Engineer: The target is a SnoaL-like domain-containing protein from Actinomycetes.

Target sequence: MTDDAVRRVFQSVDSFDPGEFVRLLADDATLVFGNAEPMTGREAIAAGLRAFFSTIGGLRHRIVRNWQVDADIIAETEVTYRRLDGKDVSVVAVSIWRTRDDGLITDYRIFVDLAPVYIV

Starting nanobody sequence: QVQLVESGGGLVQPGGSLRLSCAASGFTFSDSMMTWVRQAPGKGPEWIAVIFGGGSRDRTDSTKGRFTISRDNAKNTLYLQMTSLKPEDTALYYCAKLVYVSPLTFREYRGPGTQVTVSS

Analyst: All structures and binding effects here are computed predictions, not experimental measurements.

Engineer: Numbering sequentially along each chain, the binder's Pro103 sits in CDR3 against the target's Phe33, Gly34 and Leu114. What does Pro103 to Trp do?

Analyst: It is expected to reduce affinity. Trp keeps Phe33 and Gly34 and reaches the target's Asn35, Phe111 and Val112, but leaves Leu114, while binder Leu104 loses target Ala36. The large ring probably shifts a loop that proline holds in shape. The parent sequence, the best so far, stays as it is.

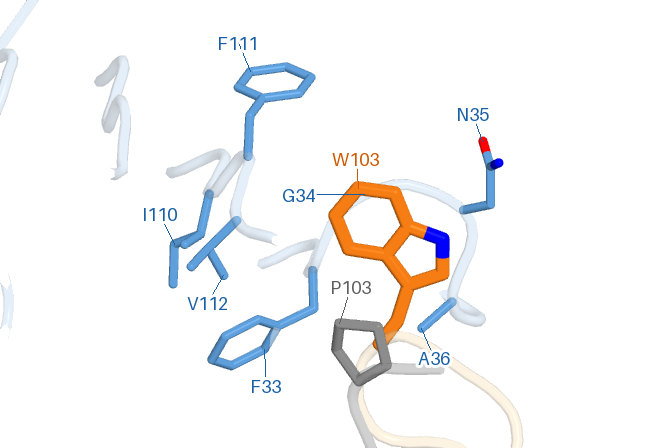
Pro103 to Trp, with the old side chain gray, the new one orange and target residues, including Phe33, Gly34 and Val112, blue. The close-ups each come from a single predicted structure, whose polar contacts are dashed; a bond that most other predictions lack is treated as absent in the text.

Engineer: Its neighbor Leu104 touches the target's Phe33, Ala36 and Phe52. How does Leu104 to Pro fare?

Analyst: That is a large predicted loss, and the variant cannot be placed reliably on the target. A second consecutive proline may force the CDR3 backbone into an unsuitable shape.

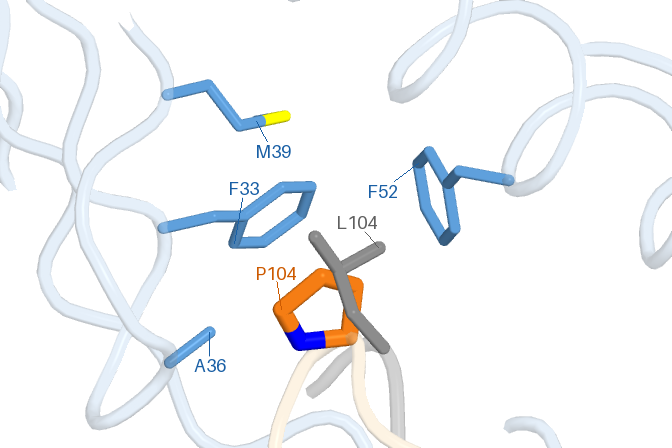
Leu104 to Pro, with target Phe33, Ala36, Met39 and Phe52.

Engineer: In CDR2, Val50 rests against the target's Leu84. What about Val50 to Tyr?

Analyst: This substitution is expected to reduce affinity sharply. No dependable bound structure emerges, so I can only infer that a rigid aromatic ring fits poorly in the space around valine.

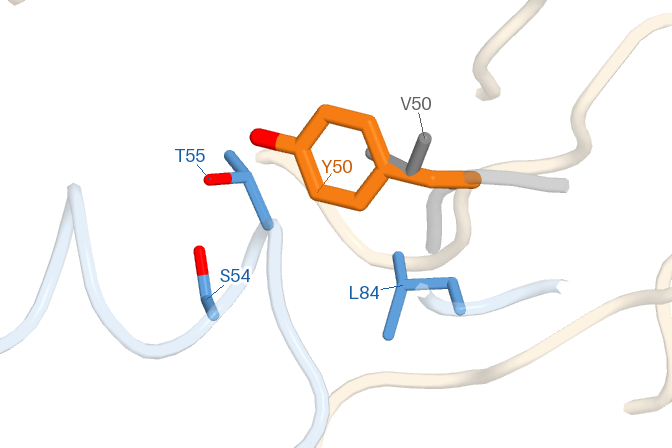
Val50 to Tyr, with target Ser54, Thr55 and Leu84.

Engineer: Asp58, also in CDR2, only grazes the target's Leu84. What happens with Asp58 to Tyr?

Analyst: The predicted loss is large, and the binding arrangement becomes uncertain. So faint an original contact does not explain this, though aspartate might help support the binder's own loop.

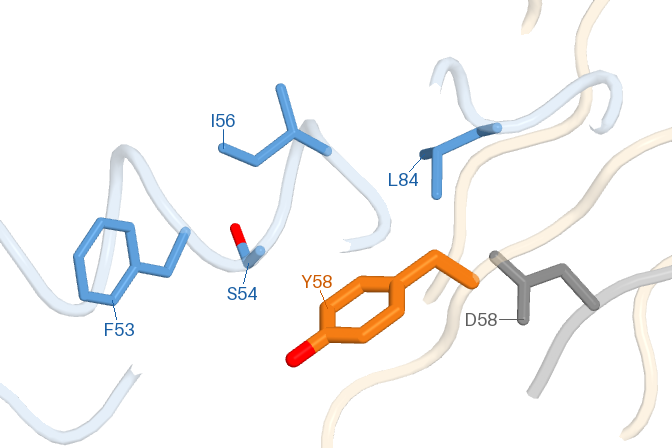
Asp58 to Tyr laid onto the parent's pose, with target Phe53, Ser54, Ile56 and Leu84.

Engineer: Asp31 in CDR1 brushes the target's Val120. How does Asp31 to Val compare?

Analyst: It is expected to reduce affinity. Valine finds no lasting contact with the target, although binder Leu104 picks up target Met39. A hydrophobic side chain may be a poor match for this peripheral position, where aspartate can face water.

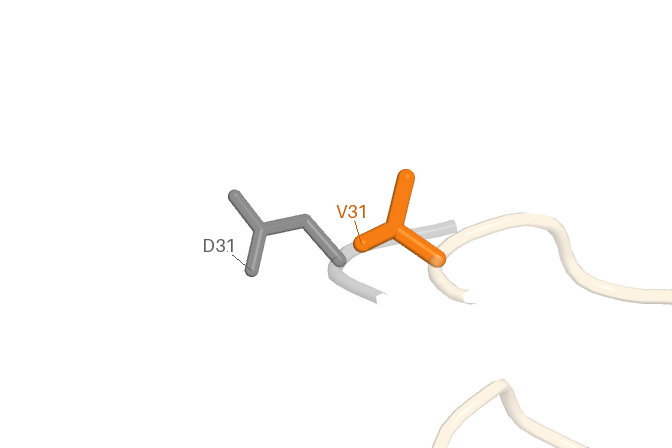
Asp31 to Val, with no target residue near enough to be drawn.

Engineer: Gly54 in CDR2 lies just within reach of the target's Asp85. What follows from Gly54 to Asp?

Analyst: A large predicted loss, with no trustworthy model of the complex. The new carboxylate could repel Asp85, or the turn may need backbone angles that glycine adopts most easily.

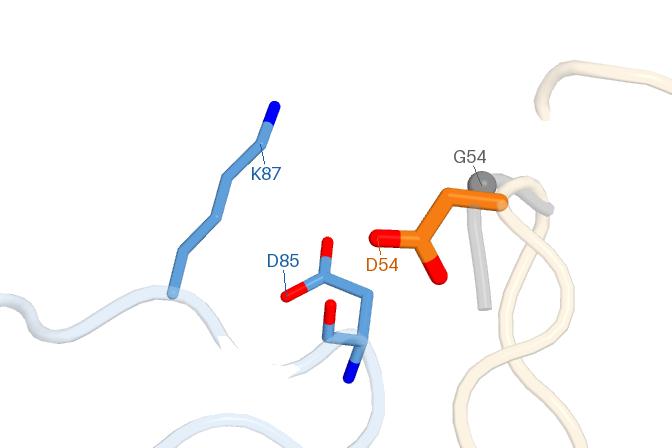
Gly54 to Asp laid onto the parent's pose, with target Asp85 and Lys87.

Engineer: Back at binder Val50, beside the target's Leu84, what does Val50 to Leu give?

Analyst: Predicted affinity is essentially unchanged, so the parent sequence keeps valine. Leucine retains Leu84 and adds the target's Thr55. There seems to be room for a slightly longer aliphatic side chain, but the added contact brings no evident benefit.

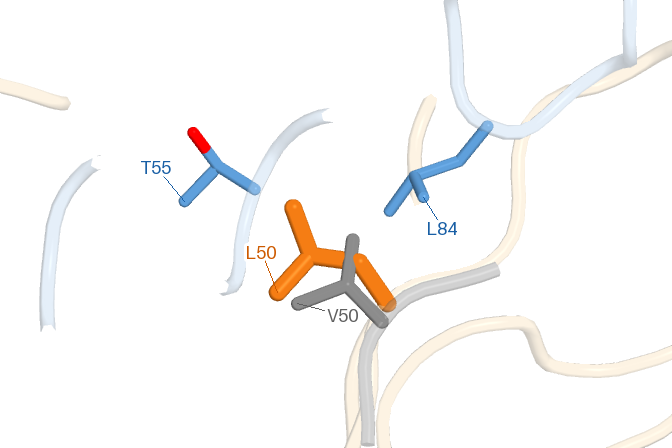
Val50 to Leu, with target Thr55 and Leu84.

Engineer: And Pro103 to Leu, replacing the CDR3 ring that meets the target's Phe33, Gly34 and Leu114?

Analyst: That is expected to reduce affinity greatly, and the variant has no well-defined position on the target. Leucine is hydrophobic, as tryptophan is, which suggests that proline contributes something beyond a nonpolar surface, probably its compact shape and fixed backbone.

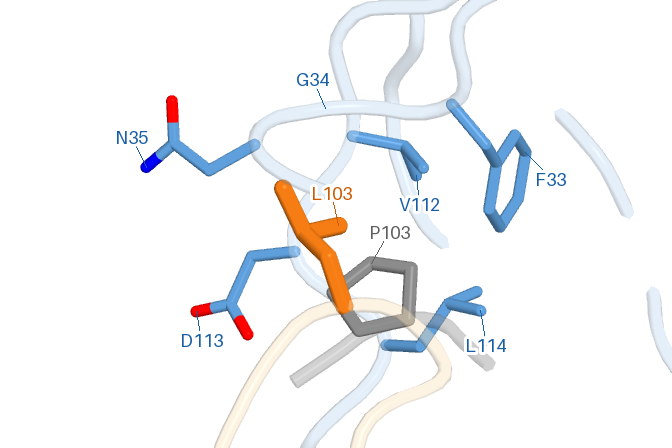
Pro103 to Leu, with target residues including Phe33, Gly34, Val112 and Leu114.

Engineer: Phe106 in CDR3 lies against the target's Tyr118. What is the effect of Phe106 to Tyr?

Analyst: A large loss is predicted, and the new contacts cannot be assigned with confidence. The only addition is a hydroxyl, so the ring may occupy a closely fitted site with no room or hydrogen-bond partner for it.

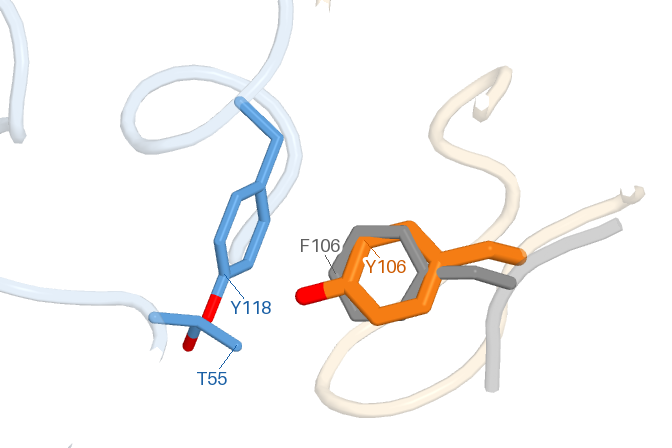
Phe106 to Tyr laid onto the parent's pose, with target Thr55 and Tyr118.

Engineer: Tyr100 in CDR3 hydrogen-bonds to the backbone of the target's Leu114 and nestles against Leu114, Ala115, Tyr118 and Ile119. What about Tyr100 to Met?

Analyst: It is expected to reduce affinity substantially, leaving no reliable bound model. Methionine has neither the hydroxyl nor the flat ring, so it probably cannot reproduce tyrosine's combination of hydrogen bonding and packing.

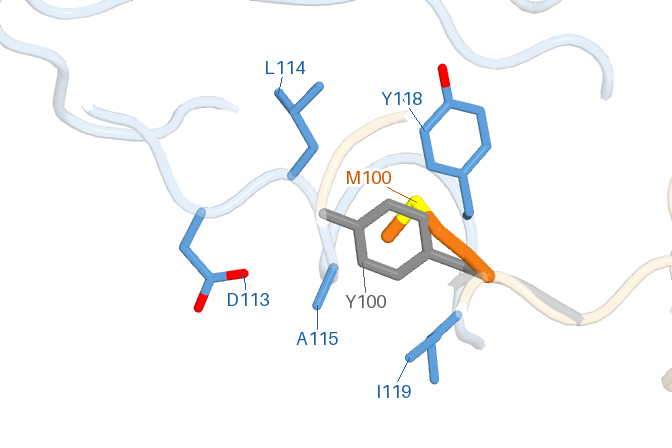
Tyr100 to Met laid onto the parent's pose, with target residues including Leu114, Ala115, Tyr118 and Ile119.

Engineer: Gly55 in CDR2 has no consistent contact with the target. How does Gly55 to Lys fare?

Analyst: It gives a predicted gain and becomes the parent sequence. Lys55 lies against the target's Leu84, presumably through its hydrocarbon stem. Binder Arg57 gains contact with target Ser54 and a hydrogen bond to the backbone of target Ile56, and binder Asp31 settles onto target Val120. Meanwhile, binder Val50 eases away from Leu84, and binder Tyr100 loses target Ile119. The benefit may come from this wider adjustment as well as from the lysine's own contact.

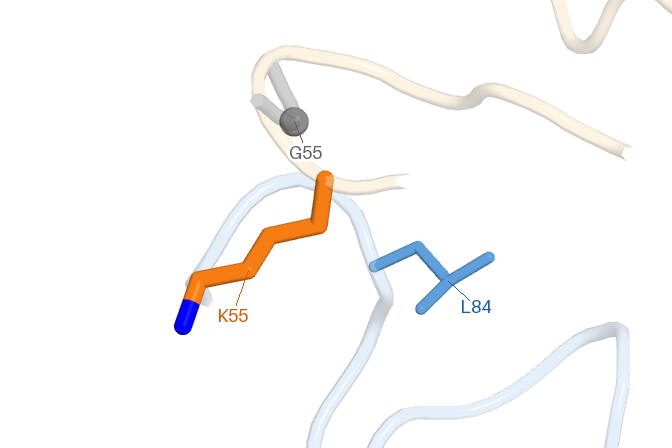
Gly55 to Lys beside target Leu84, with the earlier binder laid onto the new pose.

Engineer: Binder Val50 now only skims the target's Ser54 and Leu84. What does Val50 to Trp do here?

Analyst: The result is a predicted loss. Trp reaches the target's Thr55, but binder Phe106 loses its own contact with that residue. As with tyrosine, an aromatic ring seems awkward here, perhaps because it competes with neighboring side chains for space.

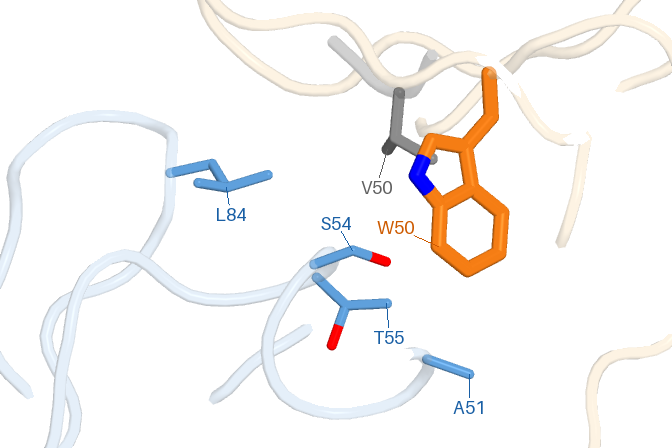
Val50 to Trp, with target Ala51, Ser54, Thr55 and Leu84.

Engineer: Binder Pro103 still meets the target's Phe33, Gly34 and Leu114. What about Pro103 to Phe?

Analyst: This variant is expected to reduce affinity. Phe touches the target's Phe33, Met39 and Phe52, while binder Leu104 loses target Ala36 and Met39, and binder Tyr100 loses its hydrogen bond to Leu114. Replacing proline apparently disturbs interactions along the loop.

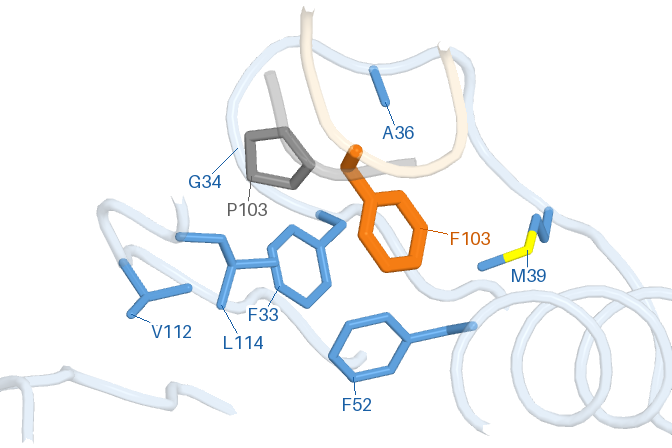
Pro103 to Phe, with target residues including Phe33, Met39, Phe52 and Leu114.

Engineer: Leu104 in CDR3 currently contacts the target's Phe33, Ala36, Met39 and Phe52. What happens with Leu104 to Gly?

Analyst: It is expected to enhance affinity, and it joins Lys55 in the parent sequence. Glycine merely brushes Phe33, and binder Arg59 loses a hydrogen bond to target Ser54, but binder Pro103 gains target Val112. Contacts alone hardly explain the gain. A flexible backbone may let Pro103 seat better, which would also fit the large predicted loss with a rigid proline at 104.

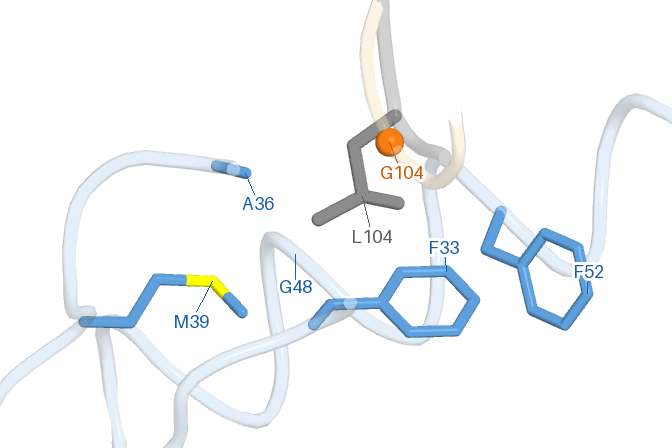
Leu104 to Gly, with target residues including Phe33, Ala36, Met39 and Phe52.

Engineer: The binder's own Phe52, in CDR2, now touches the target's Leu84 and Val120. How does Phe52 to Trp compare?

Analyst: A gain is predicted, and the substitution is carried into the parent sequence. Trp keeps Leu84 and trades Val120 for the target's Arg83 and Tyr118. Its broader ring probably bridges the Leu84 region and the helix bearing Tyr118 more effectively.

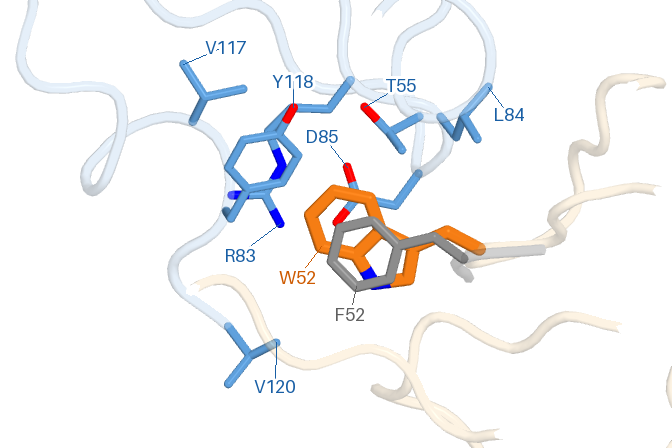
Phe52 to Trp, with target residues including Arg83, Leu84, Tyr118 and Val120.

Engineer: Binder Phe106 sits against the target's Thr55 and Tyr118. What does Phe106 to Val give?

Analyst: A large predicted loss, without a convincing placement on the target. Valine is probably too short to span those residues. Together with the tyrosine variant, this suggests a site matched to both the size and the nonpolar character of phenylalanine.

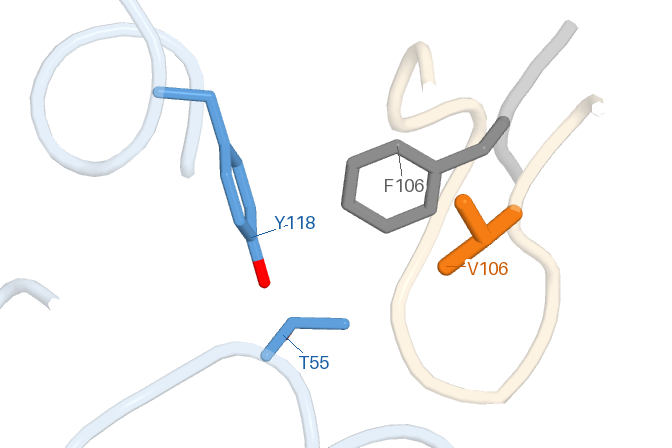
Phe106 to Val, with target Thr55 and Tyr118.

Engineer: Asp31 in CDR1 now rests on the target's Val120. What about Asp31 to Trp?

Analyst: That is expected to reduce affinity markedly. Trp still touches Val120, while binder Arg57 moves its hydrogen bonding from the backbone of target Phe53 to that of target Ile56 and Gly57. These contacts do not account for so large a loss, though a bulky hydrophobic group at the edge may nudge the whole binder.

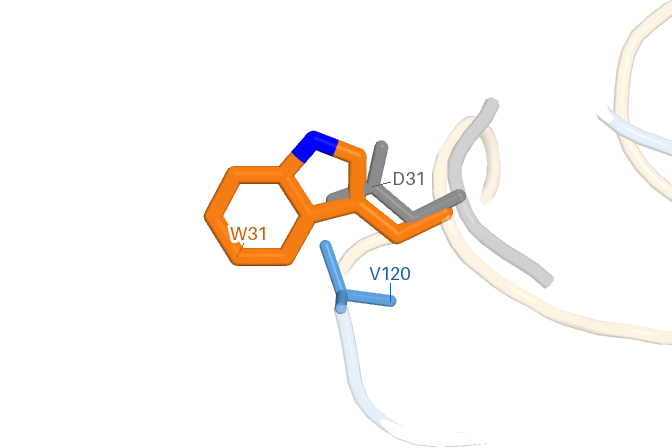
Asp31 to Trp, with target Val120.

Engineer: And Asp31 to Gly, at that same contact with the target's Val120?

Analyst: Affinity is expected to stay about level, and the parent sequence retains aspartate. Glycine scarcely reaches Val120, so that contact probably matters little. The losses with valine and tryptophan seem to reflect what they add more than the removal of aspartate.

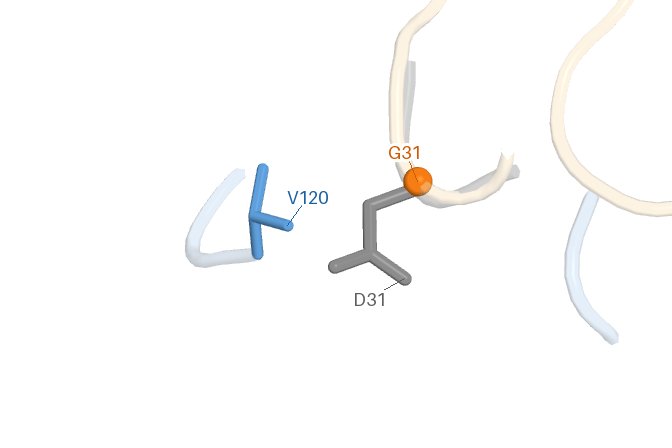
Asp31 to Gly, with target Val120.

Engineer: Binder Tyr100 still hydrogen-bonds to the backbone of the target's Leu114 and contacts Leu114, Ala115 and Tyr118. How does Tyr100 to Leu fare?

Analyst: It brings a large predicted loss, and the bound arrangement is unresolved. Like methionine, leucine offers hydrophobic bulk without a ring or hydroxyl. Either or both may be needed, since neither variant separates the two.

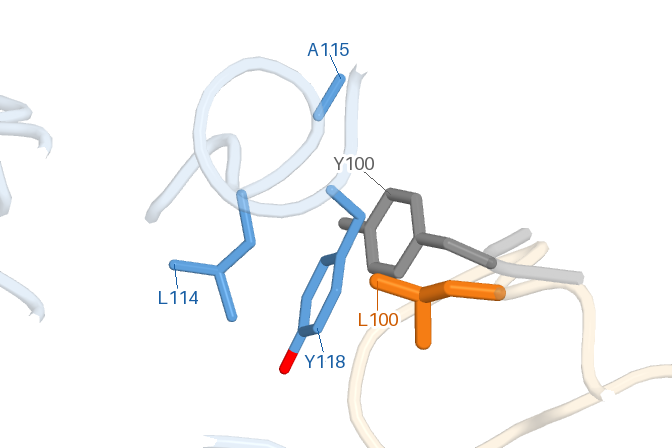
Tyr100 to Leu laid onto the parent's pose, with target Leu114, Ala115 and Tyr118.

Engineer: Which design comes out best overall?

Analyst: The one combining Gly55 to Lys, Leu104 to Gly and Phe52 to Trp. It has a confidently modelled interface and is expected to enhance affinity greatly over the starting nanobody.

Final sequence: QVQLVESGGGLVQPGGSLRLSCAASGFTFSDSMMTWVRQAPGKGPEWIAVIWGGKSRDRTDSTKGRFTISRDNAKNTLYLQMTSLKPEDTALYYCAKLVYVSPGTFREYRGPGTQVTVSS

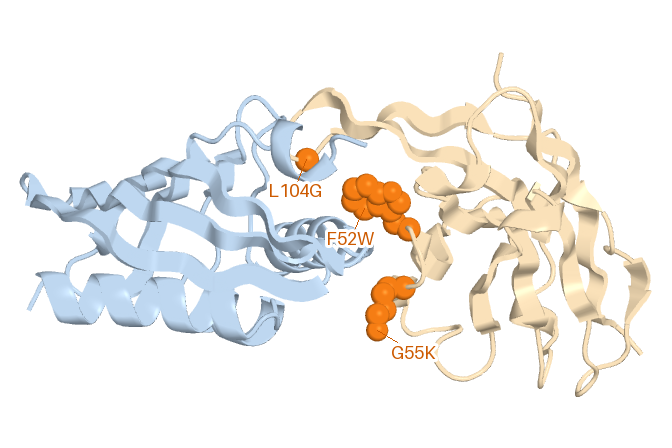
The whole final complex, with the target pale blue, the binder pale orange and the side chains that differ from the start as orange spheres.

Engineer: What does this target want from a binder?

Analyst: The predictions favor aromatic side chains gathered around the target's Tyr118. Binder Tyr100 also hydrogen-bonds to the backbone of target Leu114, Phe106 extends to target Thr55, and Trp52 bridges to target Arg83 and Leu84. Against the target's Phe33, Gly34, Val112 and Leu114, they favor a compact Pro103 followed by a flexible Gly104. In CDR2, they prefer Lys55, long enough to reach Leu84, to glycine.

Other binder residues contribute modelled contacts but have no variants to test them. Met33 touches target Thr55 and Tyr118, Arg57 hydrogen-bonds to the backbone of target Phe53, Arg59 lies against target Ala51 and Ser54, and framework Asp61 forms a salt bridge with target Arg50.

On the binder, the predictions disfavor aromatic rings at 50, hydrophobic residues at 31, larger side chains at 103, proline at 104, aspartate at 54 and tyrosine at 58. They also favor keeping Tyr100 and Phe106 as they are: nonaromatic replacements at either, or even an added hydroxyl at 106, bring large predicted losses.